# A minibinder against a Pedobacter DUF2147 protein

The starting design was a 65-residue helical minibinder that laid its fourth helix against the strands and loops of its target, a DUF2147 domain-containing protein from Pedobacter. All structures and binding outcomes described here were computed, not measured.

Target sequence: MKSLLTTILVFLTSFASQAGNNSTDYKKNFNLSHNGNDILGHWRSAHGSGKIEIYKKGEKFFGKLIWLKTPNDENGKPLTDIKNPDEALRNRPIMGLEIFRDLAYKGNNTWGGGTVYDPKSGKTYNCQMSLQSERELDIRAFFGIALIGKTETWTRVD

Starting design: MEFTEEQKEVLKNVDQDKLADIGEYEDFKKVILGLGFNEEQAEFLWEHMQNLKDIREFLKNGYPQ

This is the structural model for those sequences.
């Protein structure tokens, strides 16, 4: 579809030529998601130490850890959820945890109203996401108001 | 907690990581008051800025190395 500029008129954000190729700086024609499903799939954290799978349950979006660069402790045992405020959950493995929960599509390629759980600190933050391109997802975590928080870009994994 | 539109613009443009690195509340308060906030707002901001380092680490790595 996007290859050879054939179908949806994947429009360029800019035009540039390279030696032996008049190729422009192609940017896939990026449209607003109608139902929020464009974030489904696999995503790599900003520095590449973790990957999640985003999936849908009903009208809400969730995400679970599917890969960790360092999945085991120094004794070769799987990392566990030892910081969880619920003592009954502390022995569960980190791998496979559903850390993103209850995100709702808000339109304009944004999702909000959800949470993200950080097993390293045992804390849960408010979470928003914004799709910047087919392959770039901005994830913002914050307490209280969204103005006080951090945003990092995660990248799609095929 | 409520902020004016001017105060919101200040929060958007400040280096929140640098603010979170201020180790003493009294030093933090002086900076925040100088940016046009009141003491109640400074206390609110102090409590919320304390977690920014953990949030950034989490979002960059997904979970620990």
């Amino acid at each position: 579809m996007k290859s050879l500029l054939t179908t949806i008129l994947v429009f360029l954000t800019s035009f540039a030529s390279q030696a032996g190729n008049n190729s422009t700086d192609y940017k896939k024609n990026f449209n607003l998601s109608h139902n929020g499903n464009d974030i489904l799939g696999h995503w790599r954290s900003a520095h590449g130490s973790g990957k999640i799978e985003i999936y849908k349950k009903g009208e809400k979006f969730f995400g679970k850890l599917i890969w960790l660069k360092t999945p085991n402790d120094e004794n070769g045992k799987p990392l566990t959820d030892i910081k969880n405020p619920d003592e009954a959950l502390r022995n569960r493995p980190i791998m496979g945890l559903e850390i993103f929960r209850d995100l709702a599509y808000k339109g304009n390629n944004t999702w909000g109203g959800g949470t993200v759980y950080d097993p390293k600190s045992g804390k849960t933050y408010n979470c928003q996401m914004s799709l910047q391109s087919e392959r770039e997802l901005d994830i913002r975590a914050f307490f209280g108001i969204a103005l006080i928080g951090k945003t990092e870009t995660w990248t799609r994994v095929d | 907690m409520e902020f004016t539109e001017e105060q919101k613009e200040v929060l958007k443009n400040v280096d929140q990581d640098k603010l979170a690195d201020i180790g003493e509340y009294e030093d933090f308060k002086k900076v925040i008051l100088g940016l046009g906030f009141n003491e109640e707002q400074a206390e609110f901001l102090w409590e919320h800025m304390q977690n920014l380092k953990d949030i950034r680490e989490f979002l960059k790595n997904g979970y620990p190395q």

Helix 4 ran from the target's hydrophobic loop, F143 to G149, toward a strand surface bearing target I99, V116 and Y125. Helices 1 and 2 also met that loop, while the binder's C-terminal tail reached toward target S45, G50 and L68. Each mutant was compared with the current lead, initially this design. Substitutions always refer to the binder.

## The hydrophobic loop and the polar rim

The first mutant carried Q16→W in helix 2, where glutamine had hydrogen-bonded to the backbone of target L147 and G149. Incorporating it was predicted to reduce affinity. No reliable pose emerged, but a bulky indole was probably a poor replacement for an amide that paired with exposed backbone.

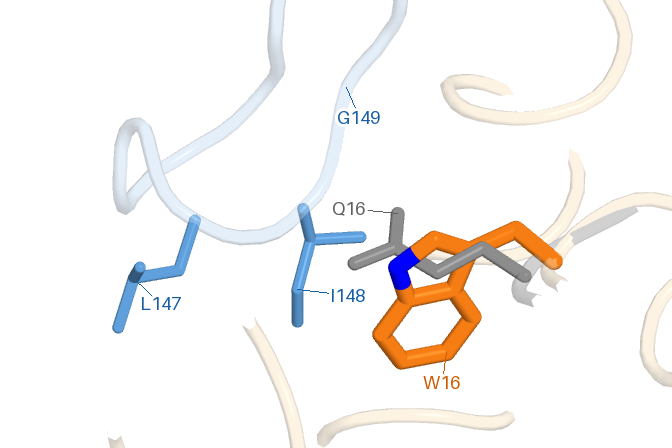
Q16→W, overlaid on the earlier pose, with the old side chain gray, the new one orange, and target L147, I148 and G149 blue. Dashes in these pictures mark polar contacts in a single prediction; the description keeps to bonds found in a majority of the models.

E57→R reversed a helix 4 charge that had formed a salt bridge with target K120. With it in place, modelled binding was about the same as for the current lead, which was retained. The arginine bridged to target D118 and packed against K120, suggesting that this patch offered a partner for either charge.

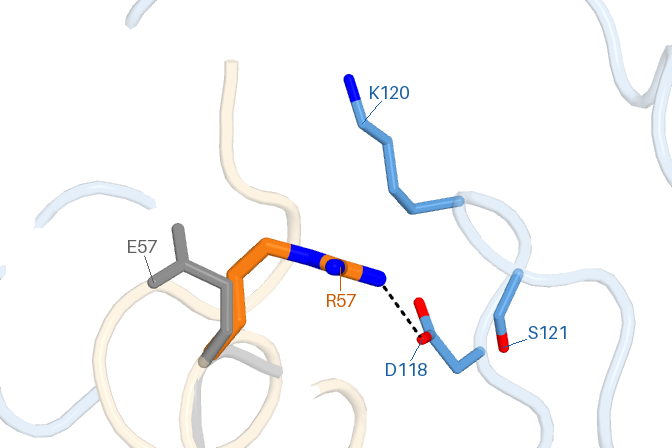
E57→R beside target D118, K120 and S121.

L45→F and L52→A changed helix 4 leucines that had rested on target I148 and on G149 and K150, respectively. The prediction was a large loss of binding. The complex could not be modelled with confidence; crowding at position 45 and a cavity at 52 were both plausible causes.

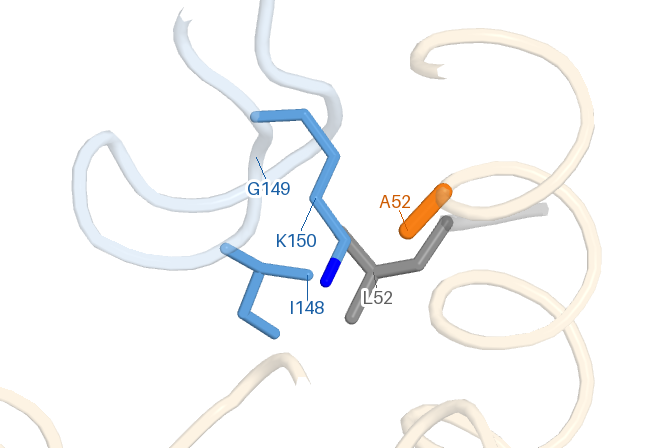
L52→A beside target I148, G149 and K150.

The next mutant combined K8→E in helix 1, K60→Y in helix 4 and N61→D in the tail. K8 had touched target L147, K60 had met target A46, H47 and E152, and the N61 backbone had bonded to target S45 and G50. Incorporating these substitutions left predicted affinity essentially unaltered, and none was kept. E8 and Y60 retained their predecessors' partners, whereas D61 only grazed the target. The lost hydrogen bonds perhaps mattered little or were offset.

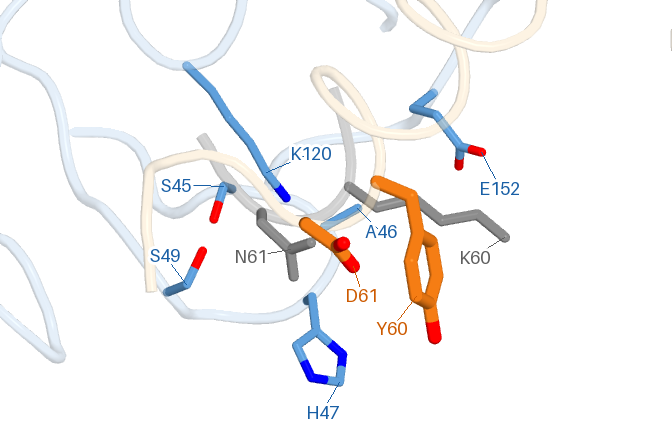
K60→Y and N61→D near target S45, A46, H47, S49 and E152.

L45→R and N51→G altered helix 4, where L45 had contacted target I148, and N51 had hydrogen-bonded to target K123 and leaned on F143. With both in place, computed binding was far weaker than for the current lead. No dependable pose was found. A charge beside hydrophobic surface, a helix-loosening glycine, or both could have been responsible.

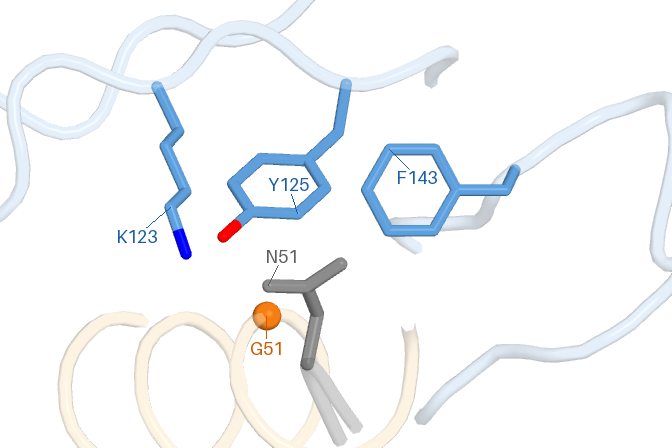
N51→G beside target K123, Y125 and F143.

Q16→W then reappeared with E57→D, changing the residues that had bonded to the target's loop backbone and to its K120. The predicted effect was reduced binding. W16 lay against target I148 without the hydrogen bonds, and D57, perhaps too short, found no lasting partner. Since tryptophan alone had also been unfavorable, it may have accounted for the loss.

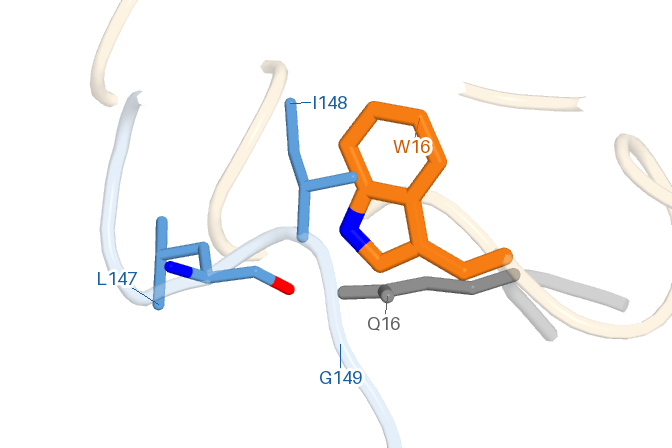
Q16→W beside target L147, I148 and G149.

## Helix 4 and the surface around target G50

M49→Y changed a helix 4 contact with target I148, while Y63→F changed a tail residue lying on target L68, L79, I94, P119 and K120. Incorporating the pair was predicted to boost affinity, and this mutant became the current lead. Y49 stayed on target I148, but F63 moved among target S45, G50, L65, L68, I99 and W154. Losing the hydroxyl may have eased burial of the ring, although neither substitution was tested alone.

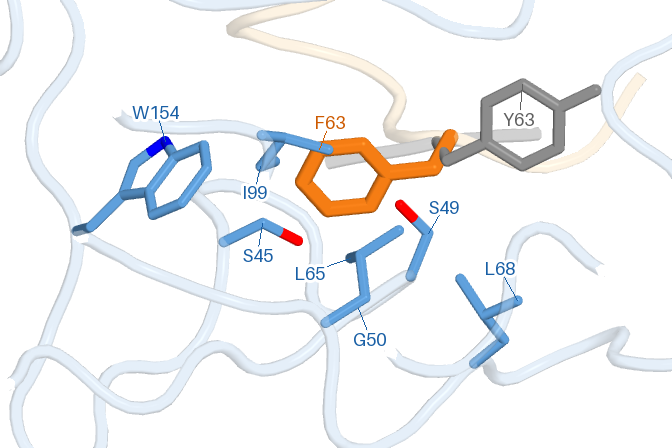
Y63→F among target S45, G50, L65, L68, I99 and W154.

Y49→E and L52→I replaced helix 4 residues that both touched target I148, with the leucine also reaching target G149 and K150. With these in place, binding was expected to be far weaker than for the current lead. The pose was uncertain. Glutamate probably suited the nonpolar loop poorly, and β-branched isoleucine may have strained the helix.

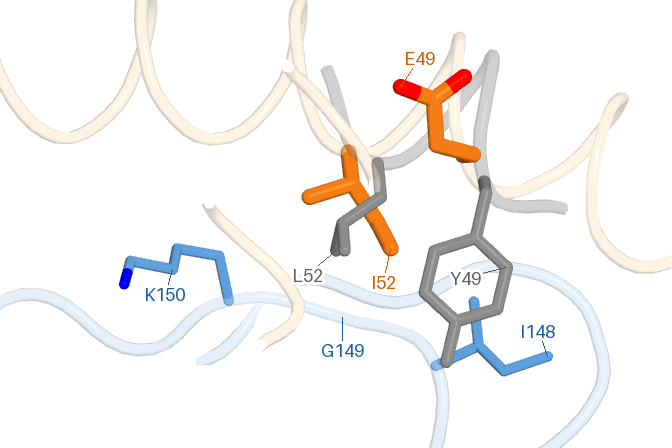
L52→I and Y49→E beside target I148, G149 and K150.

N61→I changed a tail residue that by now only brushed target H47 and S49. The prediction was enhanced binding, making this the current lead. The I61 backbone hydrogen-bonded to target S49, while binder Q16 lost its bond to target L147. These contacts did not readily explain the preference for isoleucine.

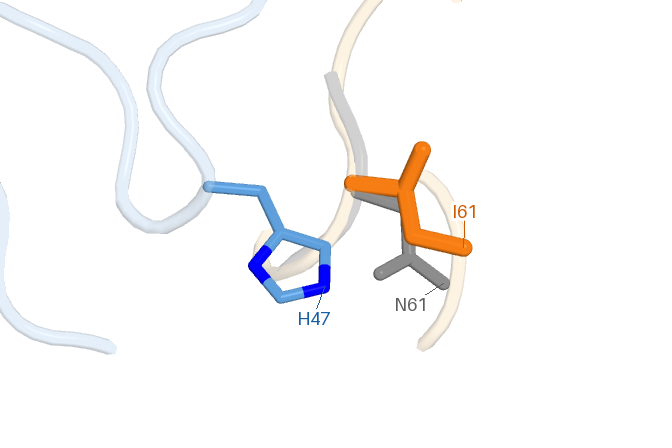
N61→I near target H47, with the earlier binder overlaid on the new pose.

Q16→T was paired with F63→Q. Q16 now only skimmed target L147 and I148, whereas F63 nestled against target S49, G50, L65, L68 and I99. Incorporating both was predicted to reduce affinity sharply. The binder shifted, T16 made no stable contact, and Q63 retained only target S49. Loss of the ring's hydrophobic packing was the likelier cause, though it was not isolated.

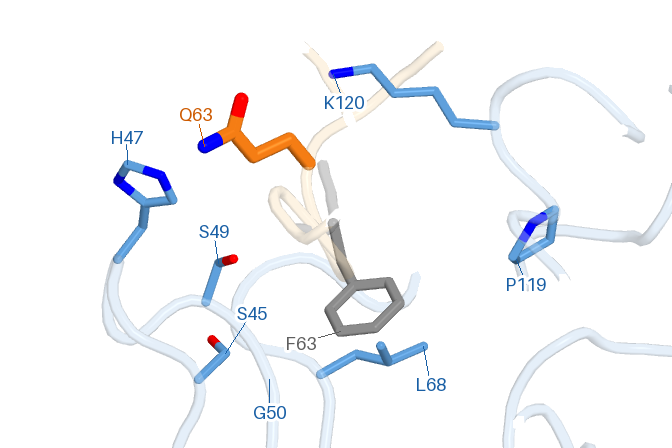
F63→Q near target S45, H47, S49, G50 and L68.

## The strand surface and its flanking loops

L52→Y enlarged the helix 4 residue resting on target G149 and K150. With it in place, predicted binding roughly matched that of the current lead, which stayed unchanged. Tyrosine kept the same partners in a shifted pose. Binder F58 gained packing on target I99 and Y117 while binder E57 lost its salt bridge, so gains and losses may have cancelled.

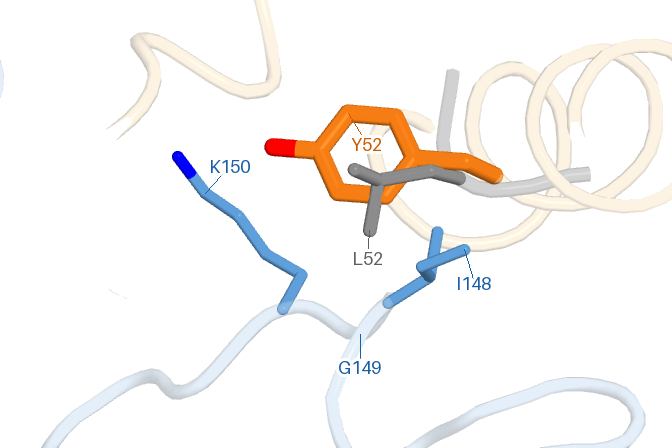
L52→Y beside target I148, G149 and K150.

L52→Y was next combined with N51→M and G62→E. L52 still lay on target G149 and K150, N51 met target K123 and F143, and the tail's G62 scarcely reached target S49. The computed result was stronger binding, and all three entered the current lead. The pose shifted: M51 packed against target K123, Y125 and F143, Y52 added target I148, and E62 hydrogen-bonded to target S49. Because tyrosine alone had been neutral, the gain probably involved methionine's nonpolar packing, glutamate's hydrogen bond, or the combination.

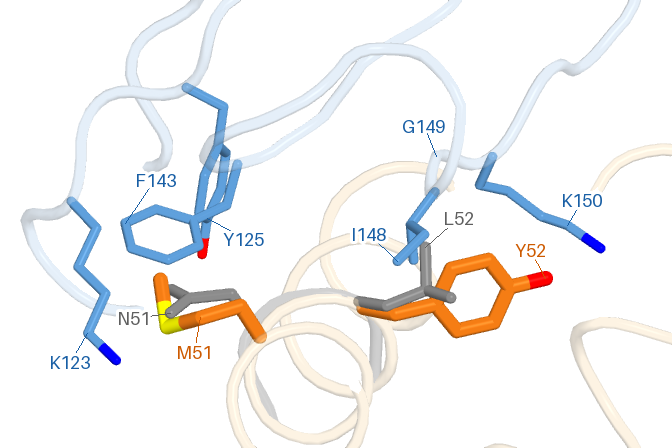
N51→M and L52→Y with target K123, Y125, F143, I148, G149 and K150.

D54→H replaced a helix 4 residue salt-bridged to target K123, and P64→Q a tail residue with no persistent contact. Incorporating them was predicted to raise affinity, and both were carried forward. H54 packed against target K123, while Q64 bonded to the backbone of target N72 and took over contact with target L79 from binder Q65. Better anchoring of the tail may have helped, but the two contributions could not be separated.

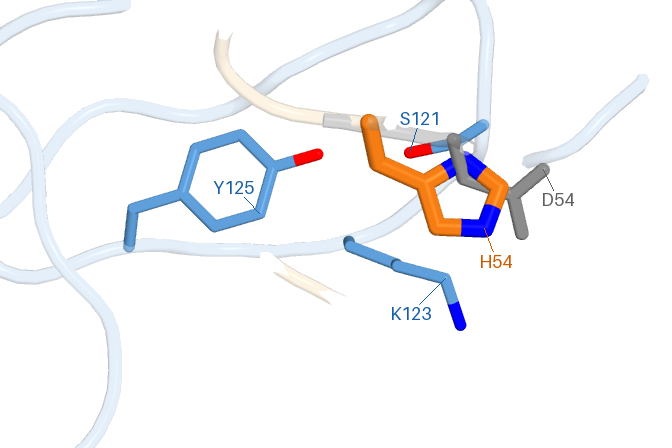
D54→H beside target S121, K123 and Y125.

L11→K, R56→Q and E62→P spanned helix 1, helix 4 and the tail. L11 had grazed target L147, R56 had leaned on target K150, and E62 had bonded to target S49. With these in place, modelled binding was much weaker than for the current lead. No trustworthy pose remained to explain why. Lysine might have disturbed the binder's own packing, or proline might have constrained the tail.

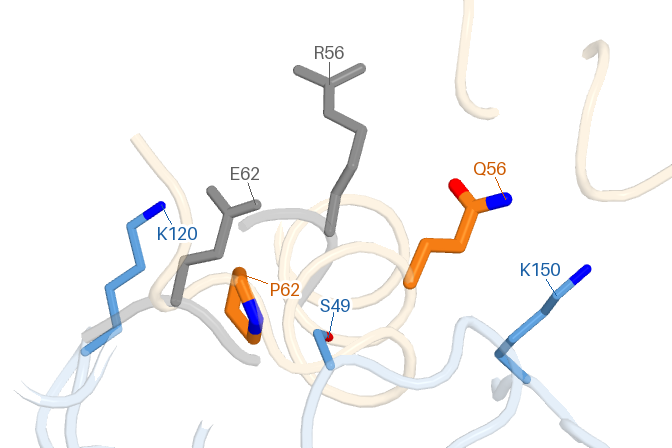
E62→P and R56→Q with target S49, K120 and K150.

Y52→L restored leucine opposite target G149 and K150, while F58→Y added a hydroxyl to a helix 4 ring seated among target I99, V116, D118, P119 and Y125. The prediction was greatly reduced binding. In the shifted pose L52 still packed against the target, but Y58 only brushed target D118. As leucine and tyrosine had been comparable at position 52, the cost of burying a hydroxyl at 58 was the more probable explanation.

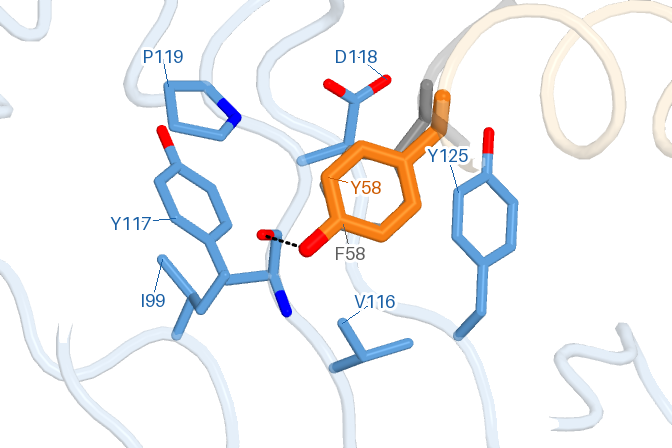
F58→Y with target I99, V116, Y117, D118, P119 and Y125.

F44→Y and M51→P in helix 4 accompanied E62→F in the tail. F44 had touched target I145, M51 had covered target K123, Y125 and F143, and E62 had bonded to target S49. Incorporating the set was predicted to lower affinity severely. F62 reached target S45, G50, L65, I99 and W154, but the binder shifted, Y44 nearly lost contact, and P51 kept only target F143. Proline may have distorted the helix, outweighing any new packing.

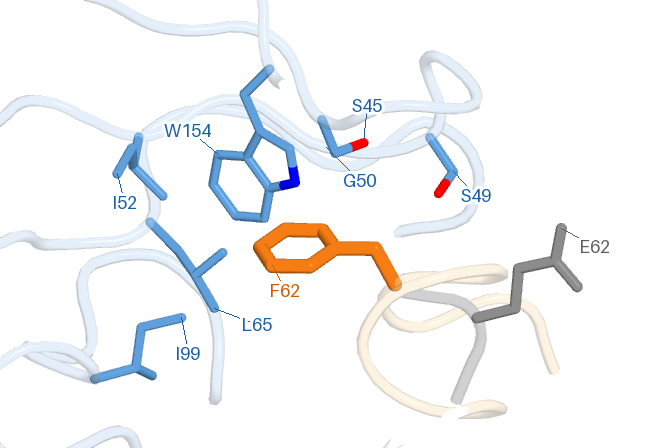
E62→F among target S45, S49, G50, L65, I99 and W154, with the earlier binder overlaid on the new pose.

## The interface as a whole

The best design carried M49→Y, N51→M, L52→Y, D54→H, N61→I, G62→E, Y63→F and P64→Q. It was predicted to bind far better than the starting design, with a confidently modelled interface.

Final design: MEFTEEQKEVLKNVDQDKLADIGEYEDFKKVILGLGFNEEQAEFLWEHYQMYKHIREFLKIEFQQ

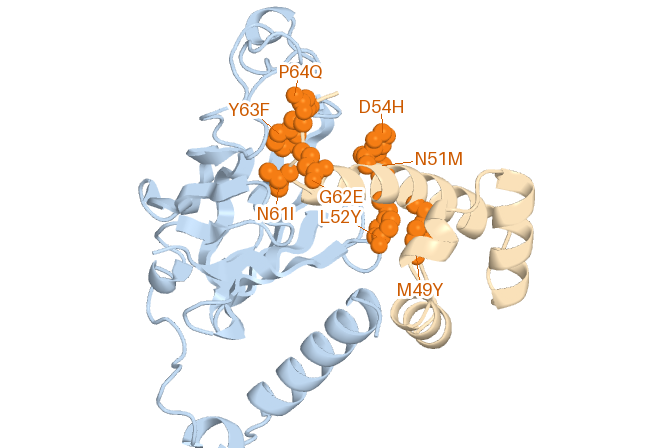
The final complex, with the target pale blue, the binder pale orange, and side chains that differ from the start as orange spheres.

The predictions favored an intact helix 4 with a largely nonpolar face. Binder F44, H48, Y49 and Y52 covered the target's hydrophobic loop, while binder M51, I55, F58 and L59 lay along the strands, with phenylalanine apparently preferred at 58. In the tail, they favored hydrophobic I61 near target W154 and F63 near target L68, alongside polar E62 and Q64 for hydrogen bonding. Binder position 57 tolerated either charge, and 52 either leucine or tyrosine.

The predictions disfavored tryptophan at binder position 16. On the less direct evidence of combined substitutions, they also argued against charges at 45 or 49, glycine or proline at 51, small or β-branched residues at 52, a hydroxyl at 58, and glutamine in place of the ring at 63.